An antibody Fv against an archaeal winged helix-turn-helix domain

The antibody covers a surface of helices, strands and loops on an ArnR1-like winged helix-turn-helix protein from a Candidatus Bathyarchaeota archaeon. Aromatic and aliphatic side chains lie there among charges of both signs. All structures and binding effects described here are computed, and none is measured. Numbering runs sequentially along each chain rather than by an antibody scheme.

Target sequence: MAFERKFQLVKAVLLKLEKKPMRWTPLLKAMIQECGSPPRLYYTLKFLEKNGFAEKILIKDKPHWNITPKGRELLKALLFDAKN

Starting heavy and light chains: VH: QVQLTESGPGLVAPSQSLSITCTVSGFSLTSDDVHWVRQPPGKGLEWLVVILASGSTSYNSALKSRLSISKDNSKSQVFLKMNSLQTDDTAMYYCARDGPLDYWGQGTTLTVSS VL: DIELTQSPATLSVTPGDSVSLSCRASQSVFDLLHWYQQKSHESPRLLIKYAKDLESGIPSRFSGSGSGTDFTLSINSVETEDFGMYFCQQEEDYPATFGGGTKLEIK

Predicted structure:
């Protein structure tokens, strides 16, 4: 459960970001049931950013989290594996 | 270990320009953001500018016409430039990582005086 | 620009006292508020991120509360090393403004 929770968090975050760039608070609200706490979401986002799967962008000078092309490739792989 | 180190000219005359450099180690400028913050003697902190990992920038609106920020990812350096210096630009200048600002440099003092 | 108002400007306390520092935002910053400590002649140090999340290595006597516009930093049983300046910062919107600070000093 704890280890699989980390994989589920990565997939769930990428699924939210795949739809549109998101501010921190809407993303936290969408993820709170899966992450259980703000720190878990924060460290998941830092992991994604460090590995080039997510990035911060500015839309009208407001920071948003956004999935990268590399993150979309990871998400496709994660979704394919789950089907099989 | 994460480190940030500011270097600058120390003393500059009014109307001149400032260039200060933040040299970083222990992290990549392609994965983390860098902010500049200043503090006049005996006063509070003033946020100046951020350069994001992506290279996007956002400036303090009151200073925007005088500030520019850039970076060289391969040299692990961030550059702050400020034009048209006035005596009230006298301050300690810090660079710091991310937001929340989890690592700060030791700061470099700028004095603007004739 | 979002303004942050910190109060009081100065708190004079005896070691062992418990204190609360206030930060009020001019508009909602949700939970995007961070707290920093600055001791004399030092760079600021992150204490609390996202209103309530204690930074690694910070003593548990520090805690944060609030959301929206009203935020509190609490220090349970102040120690001598806690004296100095405390700043809040919001990150809801750029410029990522700081409050004016609260000075915690020995009585």
């Amino acid at each position: 459960m704890a280890f699989e929770r980390k994989f589920q968090l990565v997939k769930a975050v990428l699924l939210k970001l795949e739809k549109k760039p998101m501010r921190w608070t809407p993303l936290l609200k969408a993820m709170i049931q899966e992450c259980g706490s703000p720190p878990r979401l924060y460290y998941t986002l830092k992991f994604l950013e460090k590995n080039g799967f997510a990035e911060k962008i500015l839309i009208k000078d407001k920071p948003h989290w956004n999935i990268t092309p590399k993150g979309r490739e990871l998400l496709k792989a994660l979704l394919f594996d789950a089907k099989n | 270990q994460v480190q940030l180190t500011e270097s600058g000219p120390g003393l500059v005359a009014p109307s001149q320009s400032l260039s200060i450099t933040c040299t970083v180690s222990g992290f990549s400028l392609t994965s983390d953001d860098v902010h500049w913050v200043r503090q006049p003697p005996g006063k509070g902190l003033e946020w100046l500018v951020v350069i994001l990992a992506s290279g996007s920038t956002s400036y303090n609106s009151a200073l925007k016409s005088r500030l520019s920020i850039s970076k060289d990812n391969s040299k692990s350096q961030v550059f702050l430039k400020m034009n048209s210096l006035q005596t009230d630009d006298t301050a300690m200048y810090y660079c710091a990582r991310d937001g929340p600002l989890d690592y700060w440099g030791q700061g470099t003092t700028l004095t603007v005086s004739s | 620009d979002i303004e942050l108002t910190q109060s009081p400007a100065t708190l004079s306390v005896t070691p062992g006292d418990s204190v609360s520092l206030s930060c009020r935002a001019s508009q909602s910053v949700f939970d995007l508020l961070h707290w920093y400590q600055q001791k004399s002649h030092e760079s600021p140090r992150l204490l609390i991120k996202y209103a309530k999340d204690l930074e690694s290595g910070i003593p548990s006597r520090f805690s944060g509360s609030g959301s929206g516009t009203d935020f509190t930093l609490s220090i349970n049983s102040v120690e001598t090393e806690d004296f100095g300046m405390y700043f809040c910062q919001q990150e809801e919107d750029y410029p990522a403004t700081f409050g004016g600070g609260t000075k915690l000093e020995i009585k």

At the outset, the heavy chain meets target Lys46 and Lys50 on a helix and Lys56 to Leu58 on a strand. The light chain covers target Arg23 to Thr25, Pro39, Tyr42, Lys62 and Pro63. This design is the first running best.

The first variant changes light phenylalanine 30 to asparagine, and predicted binding is essentially unaffected. In CDR-L1, the ring rests against target Thr25. The amide keeps that contact and adds a hydrogen bond, perhaps offsetting the lost nonpolar surface. Phe30 stays.

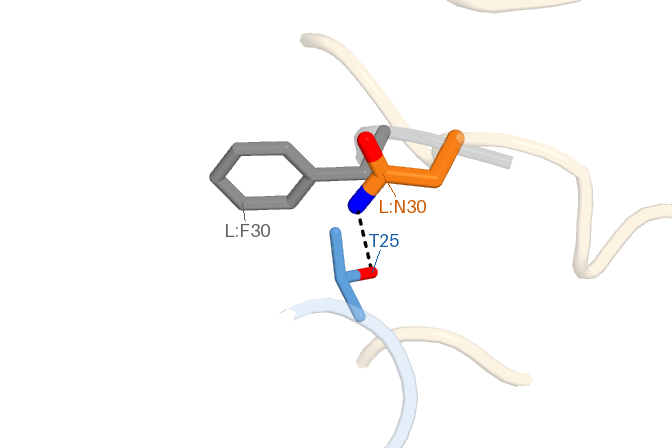
Light phenylalanine 30 to asparagine beside target Thr25, with the old side chain gray, the new one orange and target residues blue. Dashes in these pictures mark polar contacts in a single prediction; a bond that most other predictions lack is treated as absent in the text.

For heavy serine 56 to tryptophan with heavy proline 100 to valine, the predicted outcome is a large loss of affinity. Ser56 in CDR-H2 lies against target Leu58, and Pro100 in CDR-H3 grazes target Tyr42. The variant cannot be placed reliably on the target. The bulky indole may not fit, but the mutations cannot be judged separately, and neither is kept.

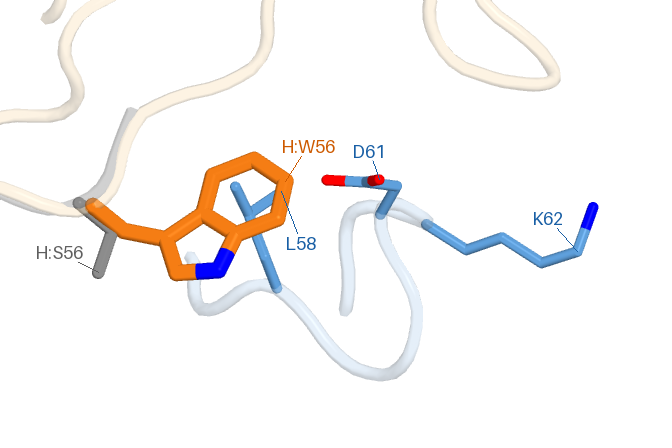
Heavy serine 56 to tryptophan, laid onto the earlier design's pose, with target Leu58, Asp61 and Lys62.

Heavy proline 100 to isoleucine is expected to leave the antibody binding more tightly. Where proline only brushes target Tyr42, isoleucine settles against it, probably burying more of the aromatic ring. This variant becomes the running best.

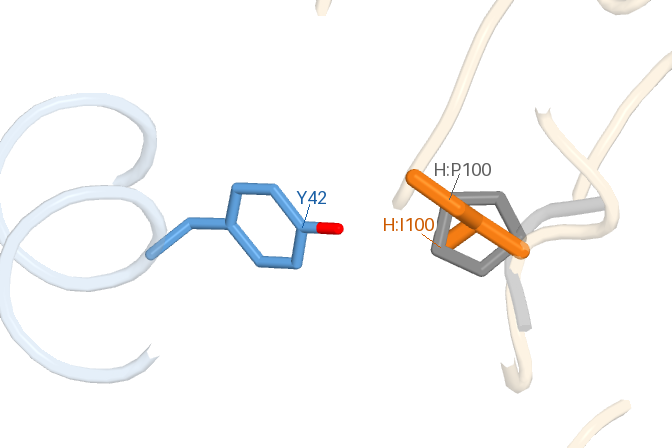
Heavy proline 100 to isoleucine beside target Tyr42.

With light tyrosine 94 to isoleucine, predicted affinity decreases relative to the running best. This CDR-L3 tyrosine lies against target Leu58 and Pro63, and its backbone hydrogen-bonds to that of target Asp61. Isoleucine merely touches Asp61, apparently lacking the reach of the ring. Tyr94 stays.

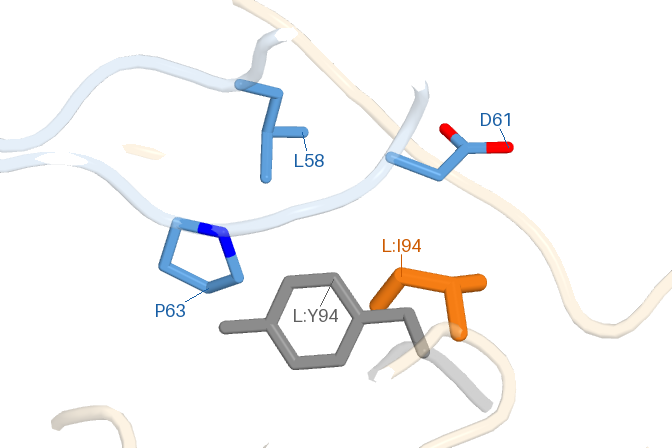
Light tyrosine 94 to isoleucine with target Leu58, Asp61 and Pro63.

If heavy isoleucine 100 to proline is tested with light aspartate 53 to threonine, it is predicted to fall behind the running best. Proline still meets target Tyr42, threonine in CDR-L2 still meets target Pro39, and light Lys49 gains a hydrogen bond to target Tyr43. These contacts do not explain the loss, although undoing the earlier gain at heavy 100 plausibly contributes. Both mutations are dropped.

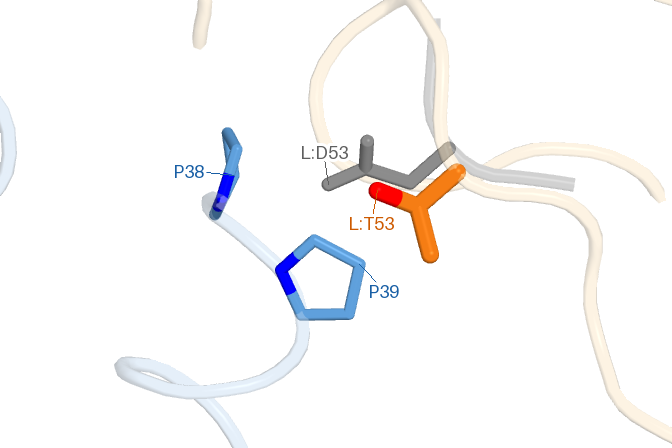
Light aspartate 53 to threonine with target Pro38 and Pro39.

Upon mutation of light glutamate 92 to asparagine, the modelled complex forms less readily. The CDR-L3 glutamate makes salt bridges with target Arg23 and Lys62. Asparagine hydrogen-bonds to Arg23 but forms no ion pairs, which suggests that the charge itself matters. Glu92 stays.

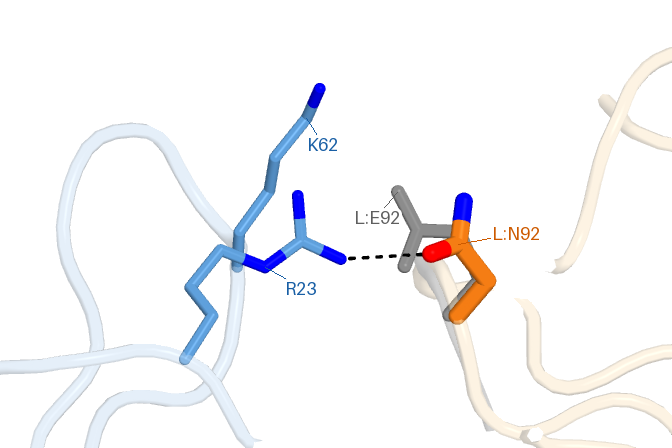
Light glutamate 92 to asparagine with target Arg23 and Lys62.

Here light glutamate 91 to leucine is examined, and predicted binding is diminished. The salt bridge to target Lys56 disappears, and leucine finds no lasting partner. New hydrogen bonds from heavy Ser31 to target Lys46 and from heavy Asp98 to target Tyr42 seem not to compensate. Glu91 stays.

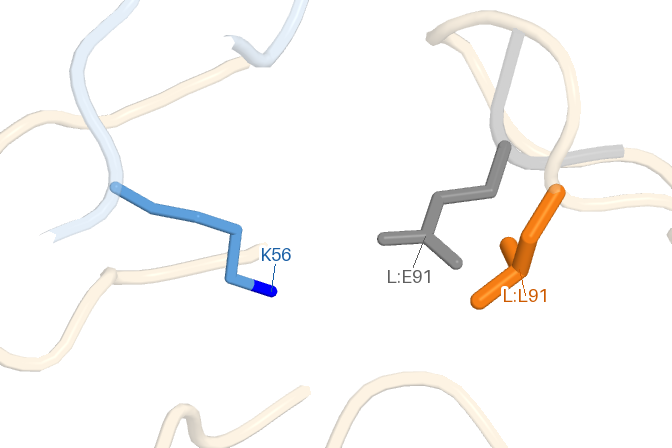
Light glutamate 91 to leucine beside target Lys56.

For heavy serine 58 to arginine with light aspartate 93 to tyrosine, the prediction is a large loss of affinity. The original residues hold a target loop, Ser58 by a hydrogen bond to Asp61 and Asp93 by a salt bridge to Lys62. With larger side chains at both positions, no dependable binding arrangement emerges. Either could be responsible, and both are discarded.

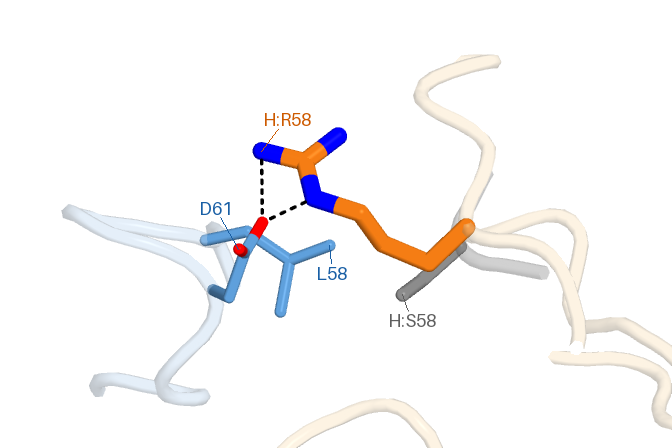
Heavy serine 58 to arginine with target Leu58 and Asp61.

Heavy serine 54 to arginine is expected to tighten binding. From CDR-H2, serine hardly reaches target Lys56. Arginine extends along the target strand, lying against Glu55 and Ile57 and forming a salt bridge with Glu55. Its length and charge both appear to suit this edge of the site, and it joins the running best.

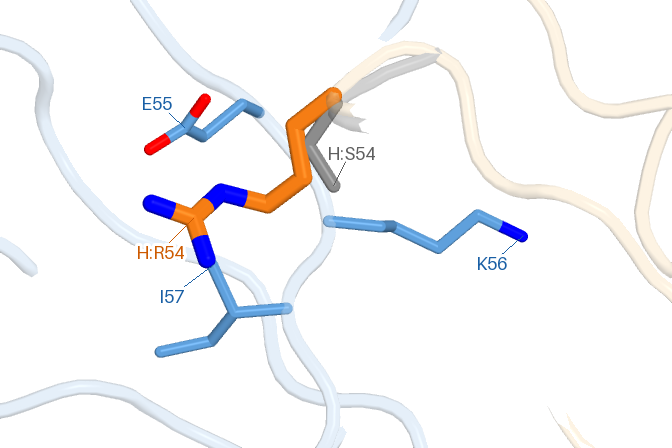
Heavy serine 54 to arginine with target Glu55, Lys56 and Ile57.

With heavy isoleucine 100 to leucine and light glutamate 92 to isoleucine, predicted affinity falls far below the running best. The variant has no reliable placement, so its contacts cannot be read. It alters the residue against target Tyr42 and removes the charge facing target Arg23 and Lys62. The latter echoes the loss with asparagine at light 92, but leucine may share responsibility. Neither is kept.

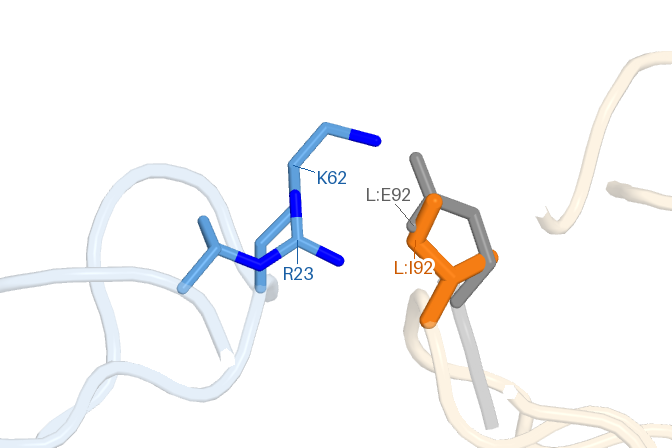
Light glutamate 92 to isoleucine, laid onto the earlier design's pose, with target Arg23 and Lys62.

If heavy serine 58 to tyrosine is tested, it is predicted to come out far behind. The small hydroxyl partner of target Asp61 gives way to a ring, and the antibody no longer has a well-defined position on the target. This single mutation suggests that there is little room for bulk here. Ser58 stays.

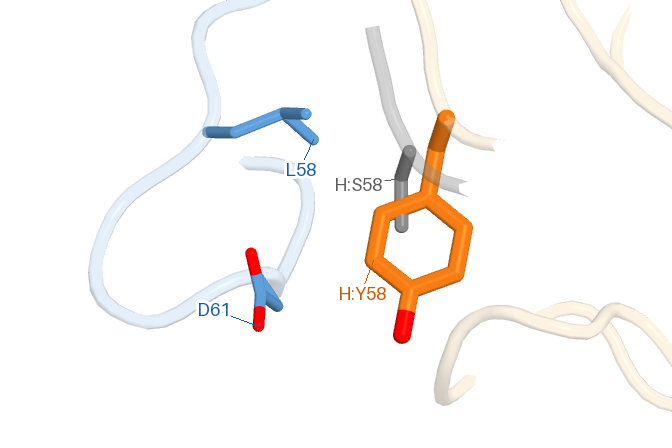
Heavy serine 58 to tyrosine with target Leu58 and Asp61.

Upon mutation of heavy threonine 57 to isoleucine and heavy glycine 99 to arginine, the modelled complex forms far less readily. Position 57 skims target Leu58 before and after. In CDR-H3, glycine lightly touches target Lys56, whereas arginine brushes target Trp24, Tyr42 and Trp65 without engaging them. Heavy Leu52 and Arg54 lose target Ile57, and heavy Ser58 loses its bond to target Asp61. Despite new contacts elsewhere, CDR-H2 seems displaced, and both mutations are dropped.

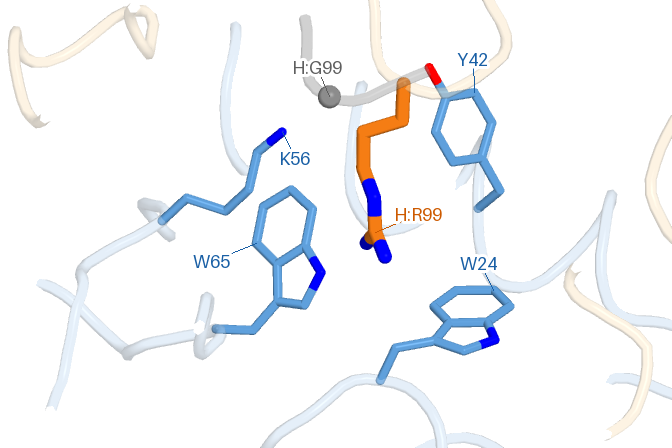
Heavy glycine 99 to arginine with target Trp24, Tyr42, Lys56 and Trp65.

Here heavy glycine 99 to serine is examined alone, and it diminishes predicted binding. Serine makes only glancing contact with target Tyr42 and Lys56. Heavy Asp98 gains a hydrogen bond to Tyr42, but light Asp31 loses its bonds to target Trp24 and Thr25. Even a small side chain may disturb the seating of the two chains, so Gly99 stays.

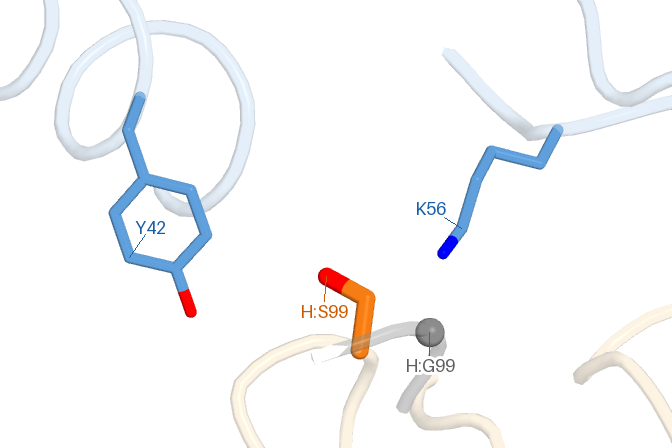
Heavy glycine 99 to serine with target Tyr42 and Lys56.

For heavy valine 34 to isoleucine with light lysine 49 to arginine, the predicted outcome is a gain of affinity. Heavy 34 has no persistent target contact in either form. At light 49, a framework position, lysine grazes target Tyr42 and Tyr43, while arginine lies against both and hydrogen-bonds to Tyr43. Heavy Asp98 also loses an unfavorable approach to target Glu49. The flat guanidinium group suits aromatic neighbors, although its share of the gain is not isolated. Both mutations are carried forward.

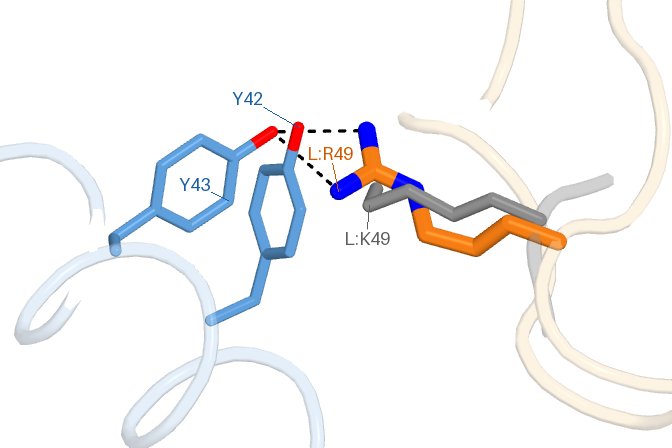
Light lysine 49 to arginine with target Tyr42 and Tyr43.

Heavy threonine 57 to valine with light aspartate 53 to isoleucine is expected to leave the antibody binding less tightly. Valine remains at the fringe of target Leu58, and light 53 shifts from target Pro38 to Pro39. Light Arg49 loses its contact with target Tyr42, as does light Asp31 with target Thr25. The added nonpolar character appears to buy little, and neither mutation is kept.

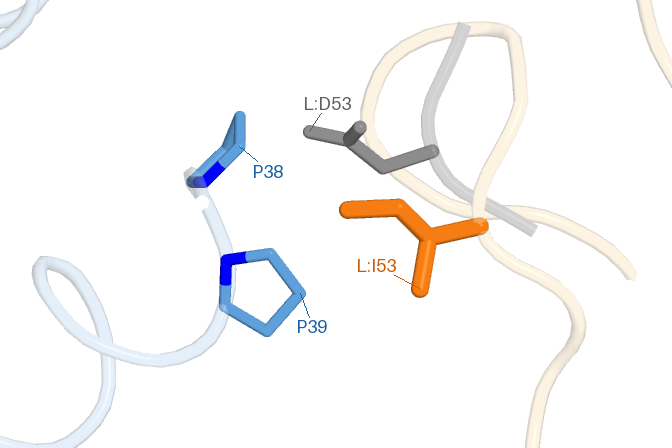
Light aspartate 53 to isoleucine with target Pro38 and Pro39.

With heavy aspartate 98 to arginine, predicted affinity decreases. The CDR-H3 aspartate forms a salt bridge with target Lys46. Arginine still touches that lysine but brings a positive charge against it, and light Arg49 loses contact with target Tyr42. Replacing attraction with repulsion is the likely cause, and Asp98 stays.

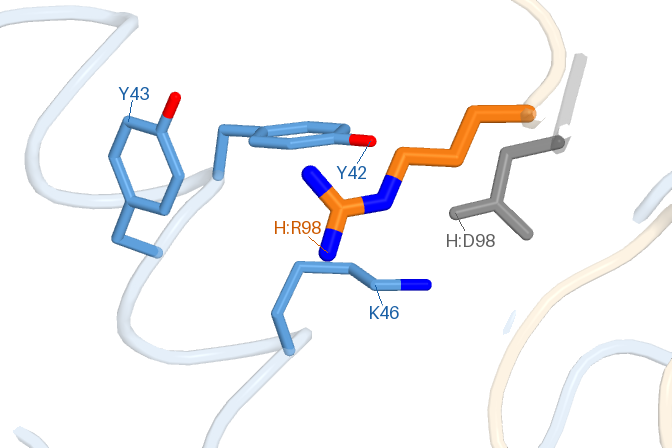
Heavy aspartate 98 to arginine with target Tyr42, Tyr43 and Lys46.

If heavy aspartate 32 to asparagine is tested with light leucine 32 to asparagine, it is predicted to come out ahead. In CDR-H1, a salt bridge to target Lys46 becomes a hydrogen bond. Light 32 remains in slight contact near target Thr25, brushing Trp24 instead of Arg23. These contacts offer no clear explanation, though removing a negative charge near target Glu49 may help. The pair enters the running best together.

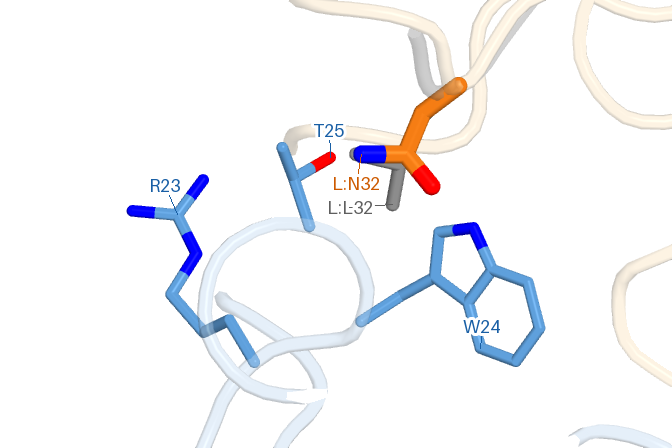
Light leucine 32 to asparagine with target Arg23, Trp24 and Thr25.

Upon mutation of heavy serine 58 to asparagine, the modelled complex forms about as readily. The hydrogen bond to target Asp61 fades to a slight touch, and light Tyr94 loses its backbone bond to the same residue, while heavy Ser56 gains contact with target Leu58. Beside the tyrosine result, this suggests that modest size matters more here than the hydrogen bond. Ser58 stays.

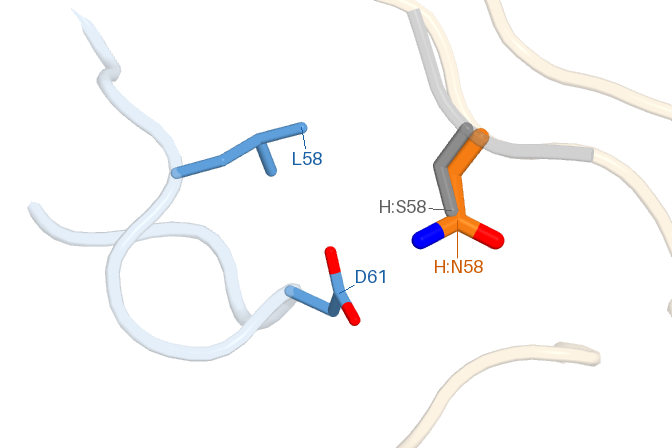
Heavy serine 58 to asparagine with target Leu58 and Asp61.

The best design overall carries heavy Asn32, Ile34, Arg54 and Ile100 with light Asn32 and Arg49. It is predicted to bind far better than the starting design, through a confidently modelled interface.

Final heavy and light chains: VH: QVQLTESGPGLVAPSQSLSITCTVSGFSLTSNDIHWVRQPPGKGLEWLVVILARGSTSYNSALKSRLSISKDNSKSQVFLKMNSLQTDDTAMYYCARDGILDYWGQGTTLTVSS VL: DIELTQSPATLSVTPGDSVSLSCRASQSVFDNLHWYQQKSHESPRLLIRYAKDLESGIPSRFSGSGSGTDFTLSINSVETEDFGMYFCQQEEDYPATFGGGTKLEIK

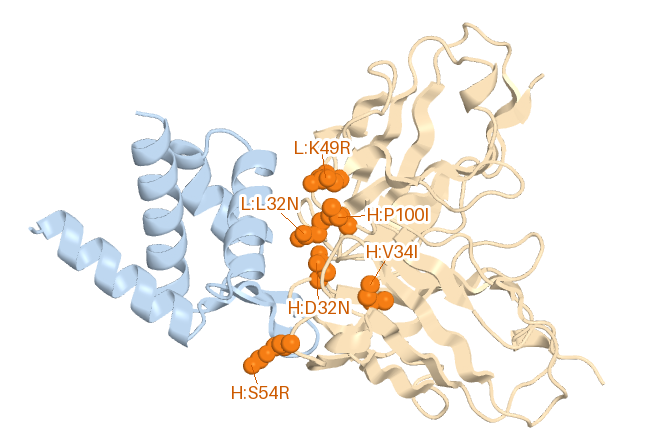
The whole final complex, with the target pale blue, the antibody pale orange and side chains that differ from the start as orange spheres.

Against this target, the predictions favor acidic side chains facing its basic residues: light Glu91 at target Lys56, light Glu92 at Arg23 and heavy Asp98 at Lys46. Light Asp93 and heavy Asp33 also pair with target lysines, though neither is varied alone. Target Glu55 calls for the opposite charge, supplied by the long heavy Arg54.

The predictions also favor covering the target's rings and nonpolar side chains, with heavy Ile100 at Tyr42 and light Tyr94 at Leu58 and Pro63. Light Tyr50 lies against target Trp24 and Tyr42 in both the starting and final designs, and light Arg49 at Tyr43 is favored as part of a pair. Light 30 accepts a ring or an amide. The changes to avoid are bulk at heavy 58, a side chain at heavy 99, loss of the ring at light 94, and removal or reversal of the charges at light 91, light 92 and heavy 98.